# Fitting an antibody to a charged helix and a neighboring strand

How can one binder satisfy closely spaced positive and negative charges while also covering nonpolar surface? This site on a bacterial UPF0033 domain-containing protein poses that problem, with arginines and aspartates clustered around a helix beside a largely hydrophobic strand.

Target sequence: MDLRGEECPYTFLKARLALEPLPPGARLRVVVDNDTSARDVPRSLAGAGHRVLAIEPGEAGVHVIVVERGGP

Starting antibody Fv: VH: EVQLQESGPGLVKPGGSLSLSCAASGFTYRLQLMSWVRQTPERGLEWVAYIRISFGKSYAPSTVKGRFTVSRDNAKNTLYLQMNSLTSEDTAVYYCAASTSLVHDSLEYWGQGTLVTVSS VL: DIQMTQSPASLSASVGDRVTITCRASENVNNYLAWYQQKPGKSPKLLVYNANNLEEGVPSRFSGSGSGTDFSLTISSLQPEDFATYYCQHDSEKSLTFGSGTKLEIK

Computed backbone of the complex, before any changes:
């Protein structure tokens, strides 16, 4: 899921909506291009009951958030 | 278990400079954030710098106004604080602190602290 | 800069008491707030992160609450080991500002 060009709160809202139809245990990769989203998206998804597995560096300013769909 | 060890105590005259170091070891999860926090009885805890490791960015409050520079040696897992133009207001215990969390920036791990004295 | 106003500055209480200490941020910090405990001669210890999440190993008598600008830490039944100084800290965006502390003393 590519969210480059998006800013919070829209970034984590879109990521959360993309996770809802997935079965528990499924993984989603979320690409963001700003530090604010790289901080706020993991916190928001964890608060919604999902599991943040990694935040991987991309090229300058790009971050890849790996998240596992929480149950149910 | 994450362990943090600050360099030994320092004594410096006003106007002088000092560099502190903090060696990190024992972490199972990747360090995400490292910080310097100082304390006096009068002012309590005060953050003076932090670095967000994966972003390669550092931050400092206006109270130290570019006089303090934080940096990190990735190969040695060592955090540094360069302090310049010191005054008696900078006398404090300096803590190194860190987090491995992906979902908060709260300081889970703390060193023992090291005393910095700025005095004539 | 976001300012953190912590109250009271000191508090006397007895073992078994329920105590609540408060922290106010000068602007919205969402739930990005932590609580720390510090005993004399020791380093601070994280108790609560993200306003209401208890750090592993922290006794369940501690709880955090609040969001936005107003936050509290509650100890439901004080124990002798709980007499310490407590700090709040906002950890939003580009700063890690601490409150001024609340010293909790035995009466």
């Amino acid at each position: 899921m590519d969210l480059r060009g998006e800013e919070c709160p829209y970034t984590f809202l879109k990521a959360r909506l993309a996770l809802e139809p997935l079965p528990p245990g499924a993984r989603l990769r979320v690409v963001v291009d700003n530090d604010t989203s790289a901080r706020d998206v993991p916190r928001s998804l964890a608060g919604a009951g999902h599991r943040v597995l990694a935040i991987e560096p991309g090229e300058a300013g790009v971050h890849v958030i790996v998240v596992e769909r929480g149950g149910p | 278990e994450v362990q943090l060890q600050e360099s030994g105590p320092g004594l410096v005259k006003p106007g002088g400079s000092l560099s502190l170091s903090c060696a990190a070891s024992g972490f199972t999860y990747r360090l995400q954030l490292m910080s310097w926090v100082r304390q006096t009885p009068e002012r309590g805890l005060e953050w003076v710098a932090y670095i967000r490791i994966s972003f390669g960015k550092s931050y400092a409050p206006s109270t130290v106004k570019g006089r303090f520079t934080v940096s990190r040696d990735n190969a040695k897992n060592t955090l540094y604080l360069q302090m310049n133009s010191l005054t008696s207001e900078d006398t404090a215990v300096y803590y190194c602190a860190a987090s491995t969390s992906l979902v908060h920036d709260s300081l889970e791990y703390w060193g023992q602290g090291t005393l910095v004295t700025v005095s004539s | 800069d976001i300012q953190m106003t912590q109250s009271p500055a000191s508090l006397s209480a007895s073992v078994g008491d329920r105590v609540t200490i408060t922290c106010r941020a000068s602007e919205n910090v969402n739930n990005y707030l932590a609580w720390y405990q510090q005993k004399p001669g020791k380093s601070p210890k994280l108790l609560v992160y993200n306003a209401n999440n208890l750090e592993e190993g922290v006794p369940s008598r501690f709880s955090g609450s609040g969001s936005g600008t107003d936050f509290s830490l509650t100890i439901s039944s004080l124990q002798p080991e709980d007499f310490a100084t407590y700090y709040c800290q906002h950890d939003s965006e580009k700063s890690l500002t601490f409150g001024s502390g609340t010293k909790l003393e035995i009466k």

However plausible, all structures and binding effects here are predictions, not measurements. Numbering is sequential along each chain, and binder residues are marked heavy or light.

Initially, heavy L102 and V103 cover the nonpolar surface around target V52, while heavy F55 and K57 meet target D35. Heavy D105 and light D91 engage target R39 and R43. Each mutant is built on the running best, beginning with this design.

## Light D91Q/S92N

Q: In CDR-L3, light D91 forms a salt bridge with target R43 and a backbone hydrogen bond with target R39, which light S92 grazes. Does D91Q/S92N cost us any predicted binding?

A: Yes, some predicted binding is lost. Both new residues only brush target R39, and the missing light D91 bonds are the likely cause.

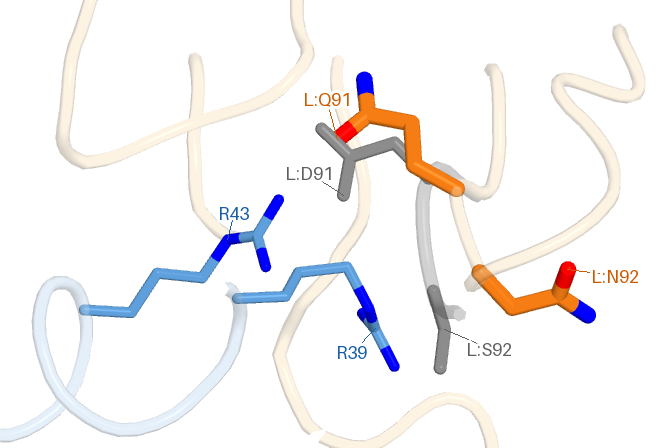
Light D91Q/S92N is shown with old side chains in gray, new ones in orange, and target R39 and R43 in blue. Here and below, any dashes link polar atoms that lie close in one sampled model; only those that persist from model to model count as bonds in the text.

## Light S92N/E93S

Q: Light S92 and E93 both skim target R39. Is the S92N/E93S mutant predicted to be the better binder?

A: No, it is predicted comparable and is not kept. Light S93 gains a backbone hydrogen bond to target R39, while light N92 stays peripheral. Tolerance of S92N here suggests that D91Q causes the previous loss.

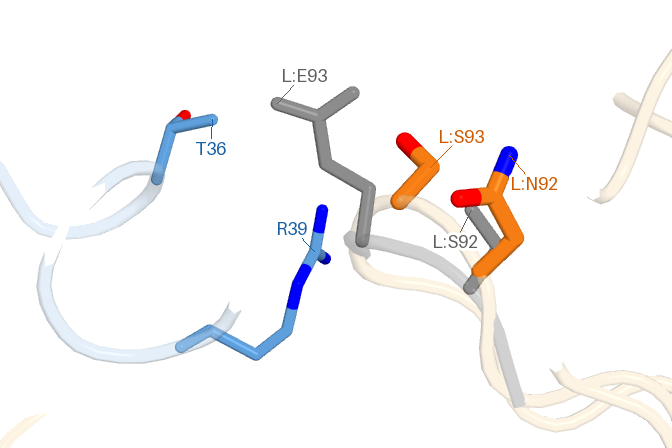
Light S92N/E93S is shown beside target T36 and R39.

## Light Y32E/S92W

Q: Light Y32, in CDR-L1, lies against target D40 and R43 and hydrogen-bonds to the aspartate; light S92 grazes target R39. Does Y32E/S92W make a weaker predicted binder?

A: Yes, it is predicted weaker. Light W92 makes little contact. Light E32 forms salt bridges with both target arginines but sits near target D40, so repulsion and the lost ring may outweigh the new pairings.

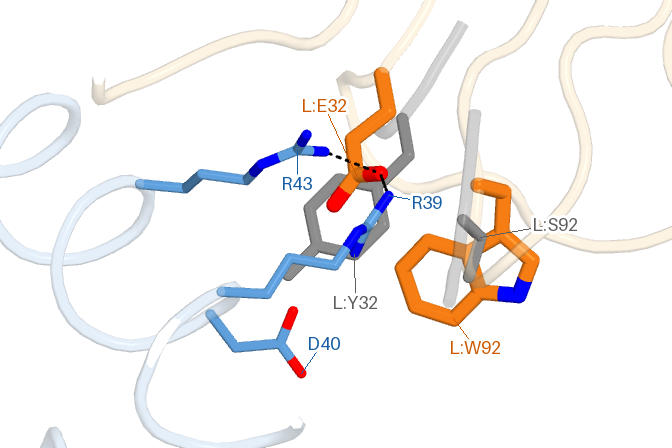
Light Y32E/S92W is shown with target R39, D40 and R43.

## Heavy R52K and light D91N/K94W

Q: Heavy R52, in CDR-H2, presses against the like-charged target R39. Light D91 bonds to both target arginines, and light K94 has no lasting contact. If we make R52K/D91N/K94W, do we lose predicted affinity?

A: No, predicted affinity rises, and this becomes the running best. Light W94 rests on target D35, T36 and R39, light N91 hydrogen-bonds to target R43, and heavy K52 makes no stable contact. New packing and reduced repulsion could both help, but their contributions cannot be separated.

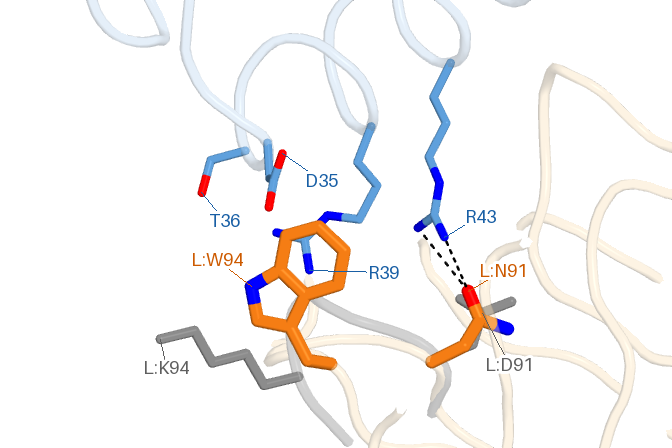
Light D91N/K94W is shown with target D35, T36, R39 and R43.

## Heavy F55V/D105Y

Q: Heavy F55, in CDR-H2, nestles against target D35, A38 and H63. Heavy D105, in CDR-H3, forms a salt bridge with target R43. Is modelled binding impaired by F55V/D105Y?

A: Yes, severely, and no reliable bound arrangement is predicted. Valine probably covers less than the ring does, while tyrosine cannot supply aspartate's charge.

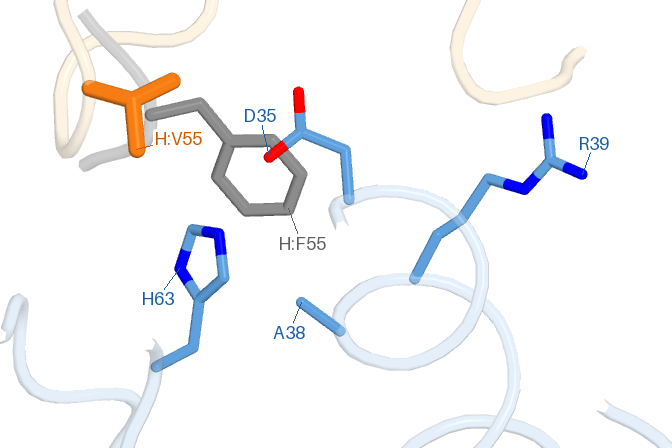
Heavy F55V is overlaid on the running best's pose near target D35, A38, R39 and H63.

## Heavy F55R and light E93Q

Q: Imagine the running best with only F55R/E93Q, replacing the heavy-chain ring against target D35, A38 and H63 and a light-chain acid that brushes target R39. How would its affinity compare?

A: Predicted affinity is far lower, and the complex cannot be modelled with confidence. Since light E93 tolerates serine earlier, putting a charge in place of the ring is the likelier cause.

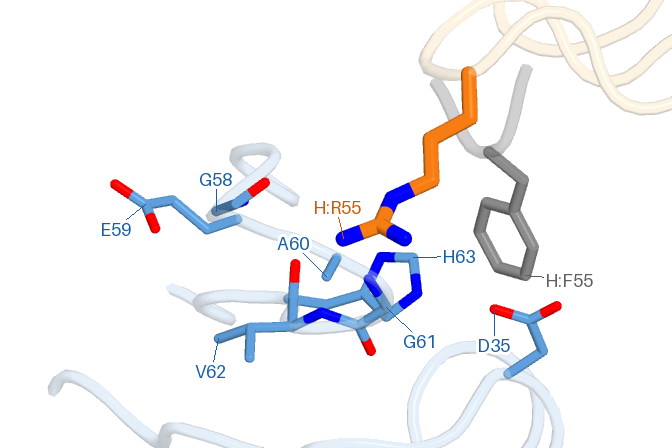
Heavy F55R is overlaid on the running best's pose near target D35, E59 and H63.

## Heavy L102F/D105G and light Y32K

Q: Heavy L102, in CDR-H3, lies along target V52 through I55. Heavy D105 pairs with target R43, and light Y32 contacts target D40 and R43. Does L102F/D105G/Y32K cost us binding?

A: Yes, the predicted loss is large, with no dependable pose. Phenylalanine may crowd the strand, while removing an acid and adding lysine probably suits target R43 poorly.

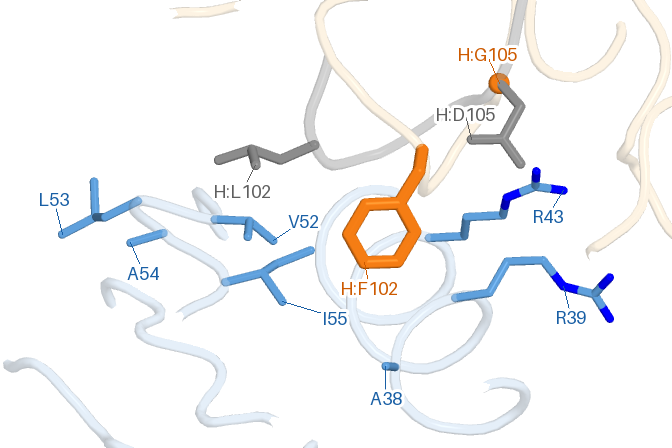
Heavy L102F/D105G is overlaid on the running best's pose near target R39, R43 and V52 through I55.

## Heavy F55I/Y59K and light W94L

Q: Heavy F55 and light W94 both lean on target D35 and its neighbors, while heavy Y59 only grazes that aspartate. Is the F55I/Y59K/W94L mutant predicted to bind better?

A: No, it is predicted far worse, and its placement is uncertain. Two smaller, branched side chains may fail to replace the broad aromatic surfaces.

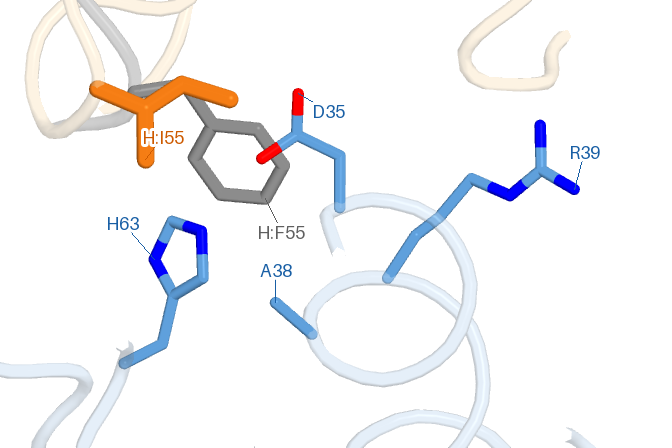
Heavy F55I is overlaid on the running best's pose near target D35, A38, R39 and H63.

## Heavy F55L/D105L and light S92L

Q: Heavy F55 contacts target D35, A38 and H63, heavy D105 pairs with target R43, and light S92 skims target R39. Does changing all three to leucine weaken the binder?

A: Yes, it is predicted much weaker and has no trustworthy pose. Hydrophobicity alone seems a poor substitute for ring shape and complementary charge.

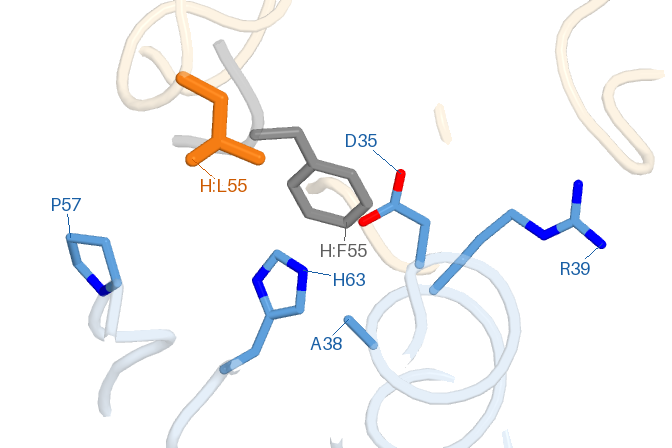
Heavy F55L is overlaid on the running best's pose near target D35, A38, P57 and H63.

## Light N91D/E93T

Q: Light N91 hydrogen-bonds to target R43, and light E93 brushes target R39. If we make N91D/E93T, do we lose predicted affinity?

A: No, we gain predicted affinity, and this becomes the running best. Light D91 regains its salt bridge to target R43 and adds a backbone hydrogen bond there, while light T93 stays peripheral. Light S92 gains a backbone hydrogen bond to target R39, and light Y32 loses its bond to target D40. The restored charge pair plausibly helps, though E93T may contribute.

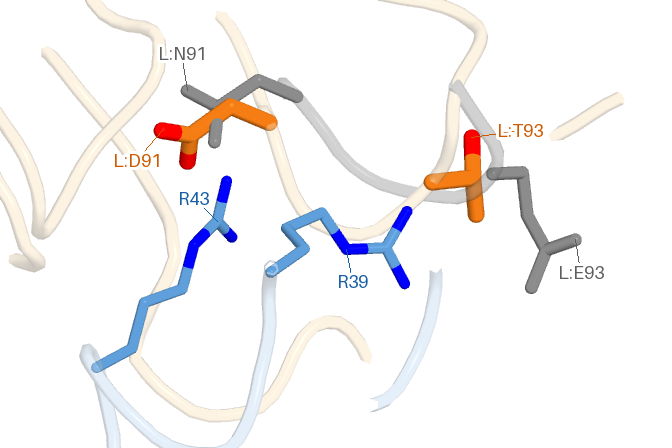
Light N91D/E93T is shown with target R39 and R43.

## Heavy F55M and light Y32T

Q: Heavy F55 still meets target D35, A38 and H63, and light Y32 rests on target R43. Is modelled binding impaired by F55M/Y32T?

A: Yes, greatly, and no convincing complex is predicted. Flexible methionine and short threonine probably cannot reproduce the packing of two flat rings.

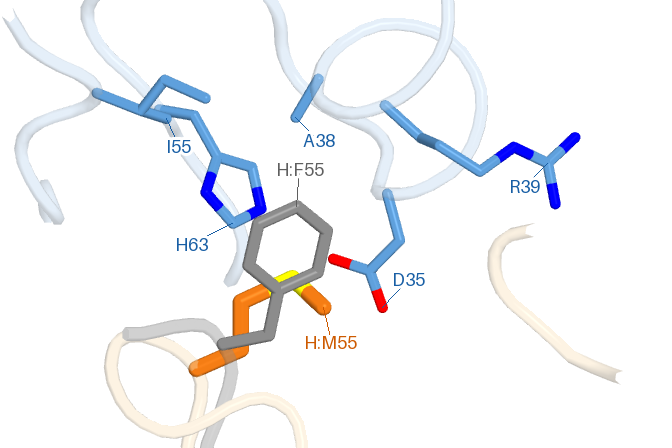
Heavy F55M is overlaid on the running best's pose near target D35, A38, I55 and H63.

## Heavy D105T and light Y32P

Q: Heavy D105 pairs with target R43, and light Y32 lies against it. Imagine changing the running best only by D105T/Y32P. How would affinity compare?

A: Computed affinity is far lower, and the pose is unresolved. The likely cause is that target R43 loses two partners at once; proline may also distort CDR-L1.

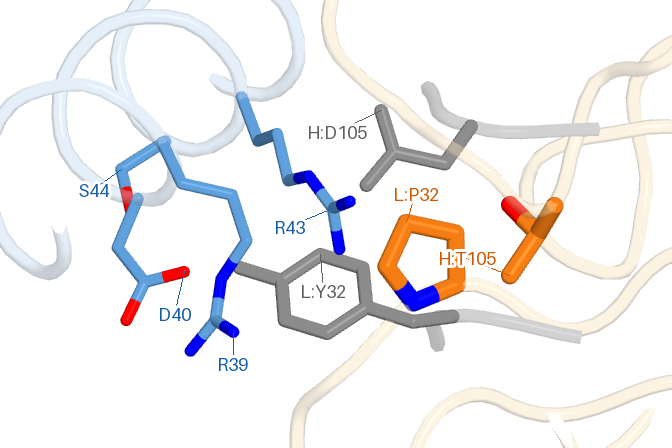
Heavy D105T and light Y32P are overlaid on the running best's pose near target R39, D40, R43 and S44.

## Heavy D105R and light T93D/W94Y

Q: Heavy D105 pairs with target R43, light T93 grazes target R39, and light W94 covers target D35 and R39. Does D105R/T93D/W94Y cost us binding?

A: Yes, much predicted binding is lost, and the contacts cannot be placed reliably. Arginine would probably repel target R43, and the smaller ring may add to the loss.

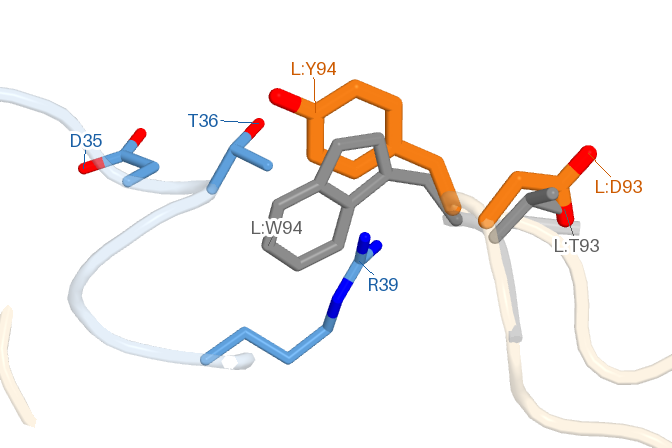
Light T93D/W94Y is overlaid on the running best's pose near target D35, T36 and R39.

## Heavy Y59R and light S92G/W94I

Q: Heavy Y59 skims target D35, light S92 has a backbone hydrogen bond to target R39, and light W94 covers both target residues. Is Y59R/S92G/W94I predicted to give the better binder?

A: No, it is predicted far worse. Heavy R59 has no lasting contact, light G92 and I94 only brush the target, and heavy K57 stops packing against target D35. New hydrogen bonds from light Y32 to target D40 and light N50 to target R43 apparently cannot offset these losses.

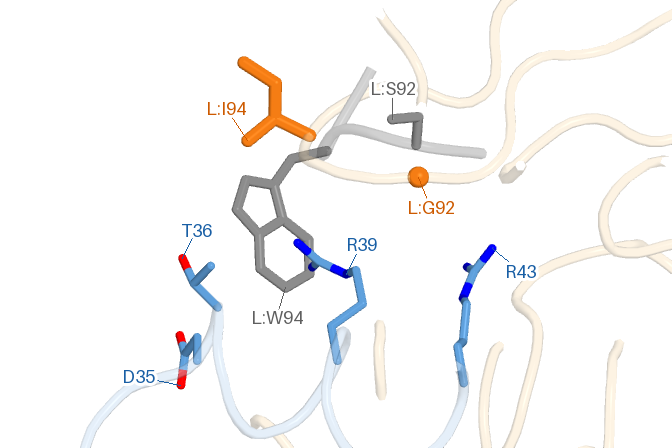
Light S92G/W94I is shown with target D35, T36, R39 and R43.

## Light T93S/W94E

Q: Light T93 grazes target R39, and light W94 lies across target D35 and R39. Does T93S/W94E make a weaker predicted binder?

A: Yes, it is predicted weaker. Light E94 sits near the like-charged target D35, and light S92 loses its bond to target R39, although heavy F55 now reaches that arginine. Repulsion and lost tryptophan packing are the likely reasons.

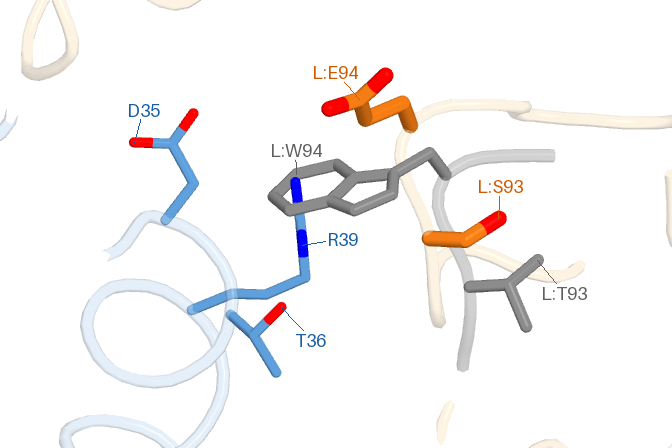
Light T93S/W94E is shown with target D35, T36 and R39.

## What this target wants

The overall best carries heavy R52K and light E93T/K94W, with light D91 restored. It is predicted to bind far better than the start, with a confidently modelled interface.

Final sequence: VH: EVQLQESGPGLVKPGGSLSLSCAASGFTYRLQLMSWVRQTPERGLEWVAYIKISFGKSYAPSTVKGRFTVSRDNAKNTLYLQMNSLTSEDTAVYYCAASTSLVHDSLEYWGQGTLVTVSS VL: DIQMTQSPASLSASVGDRVTITCRASENVNNYLAWYQQKPGKSPKLLVYNANNLEEGVPSRFSGSGSGTDFSLTISSLQPEDFATYYCQHDSTWSLTFGSGTKLEIK

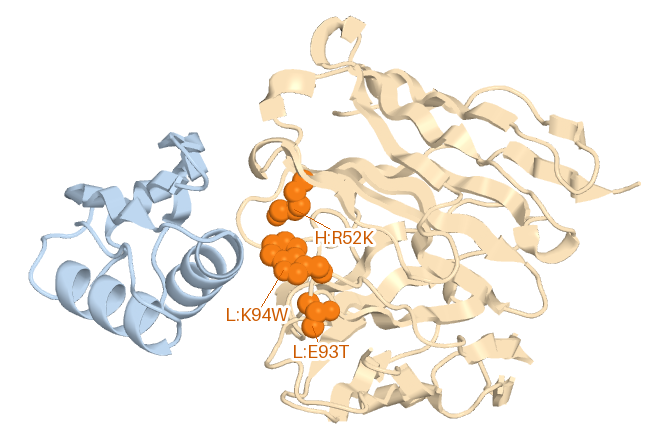
The final complex shows the target in pale blue, the binder in pale orange, and side chains differing from the start as orange spheres.

The predictions favor surrounding target R43 with two acids, heavy D105 and light D91, and the ring of light Y32. Around target D35, they favor large aromatics at heavy F55 and light W94, alongside a salt bridge from heavy K57. Aliphatic heavy L102 and V103 cover the strand and adjoining helix, though heavy V103, like K57, is never varied. Light position 93 appears to accept small polar residues.

The predictions disfavor removing those rings, taking acids away from target R43, or placing acids beside target D35 or D40. Because every mutant combines edits, each preference remains an inference.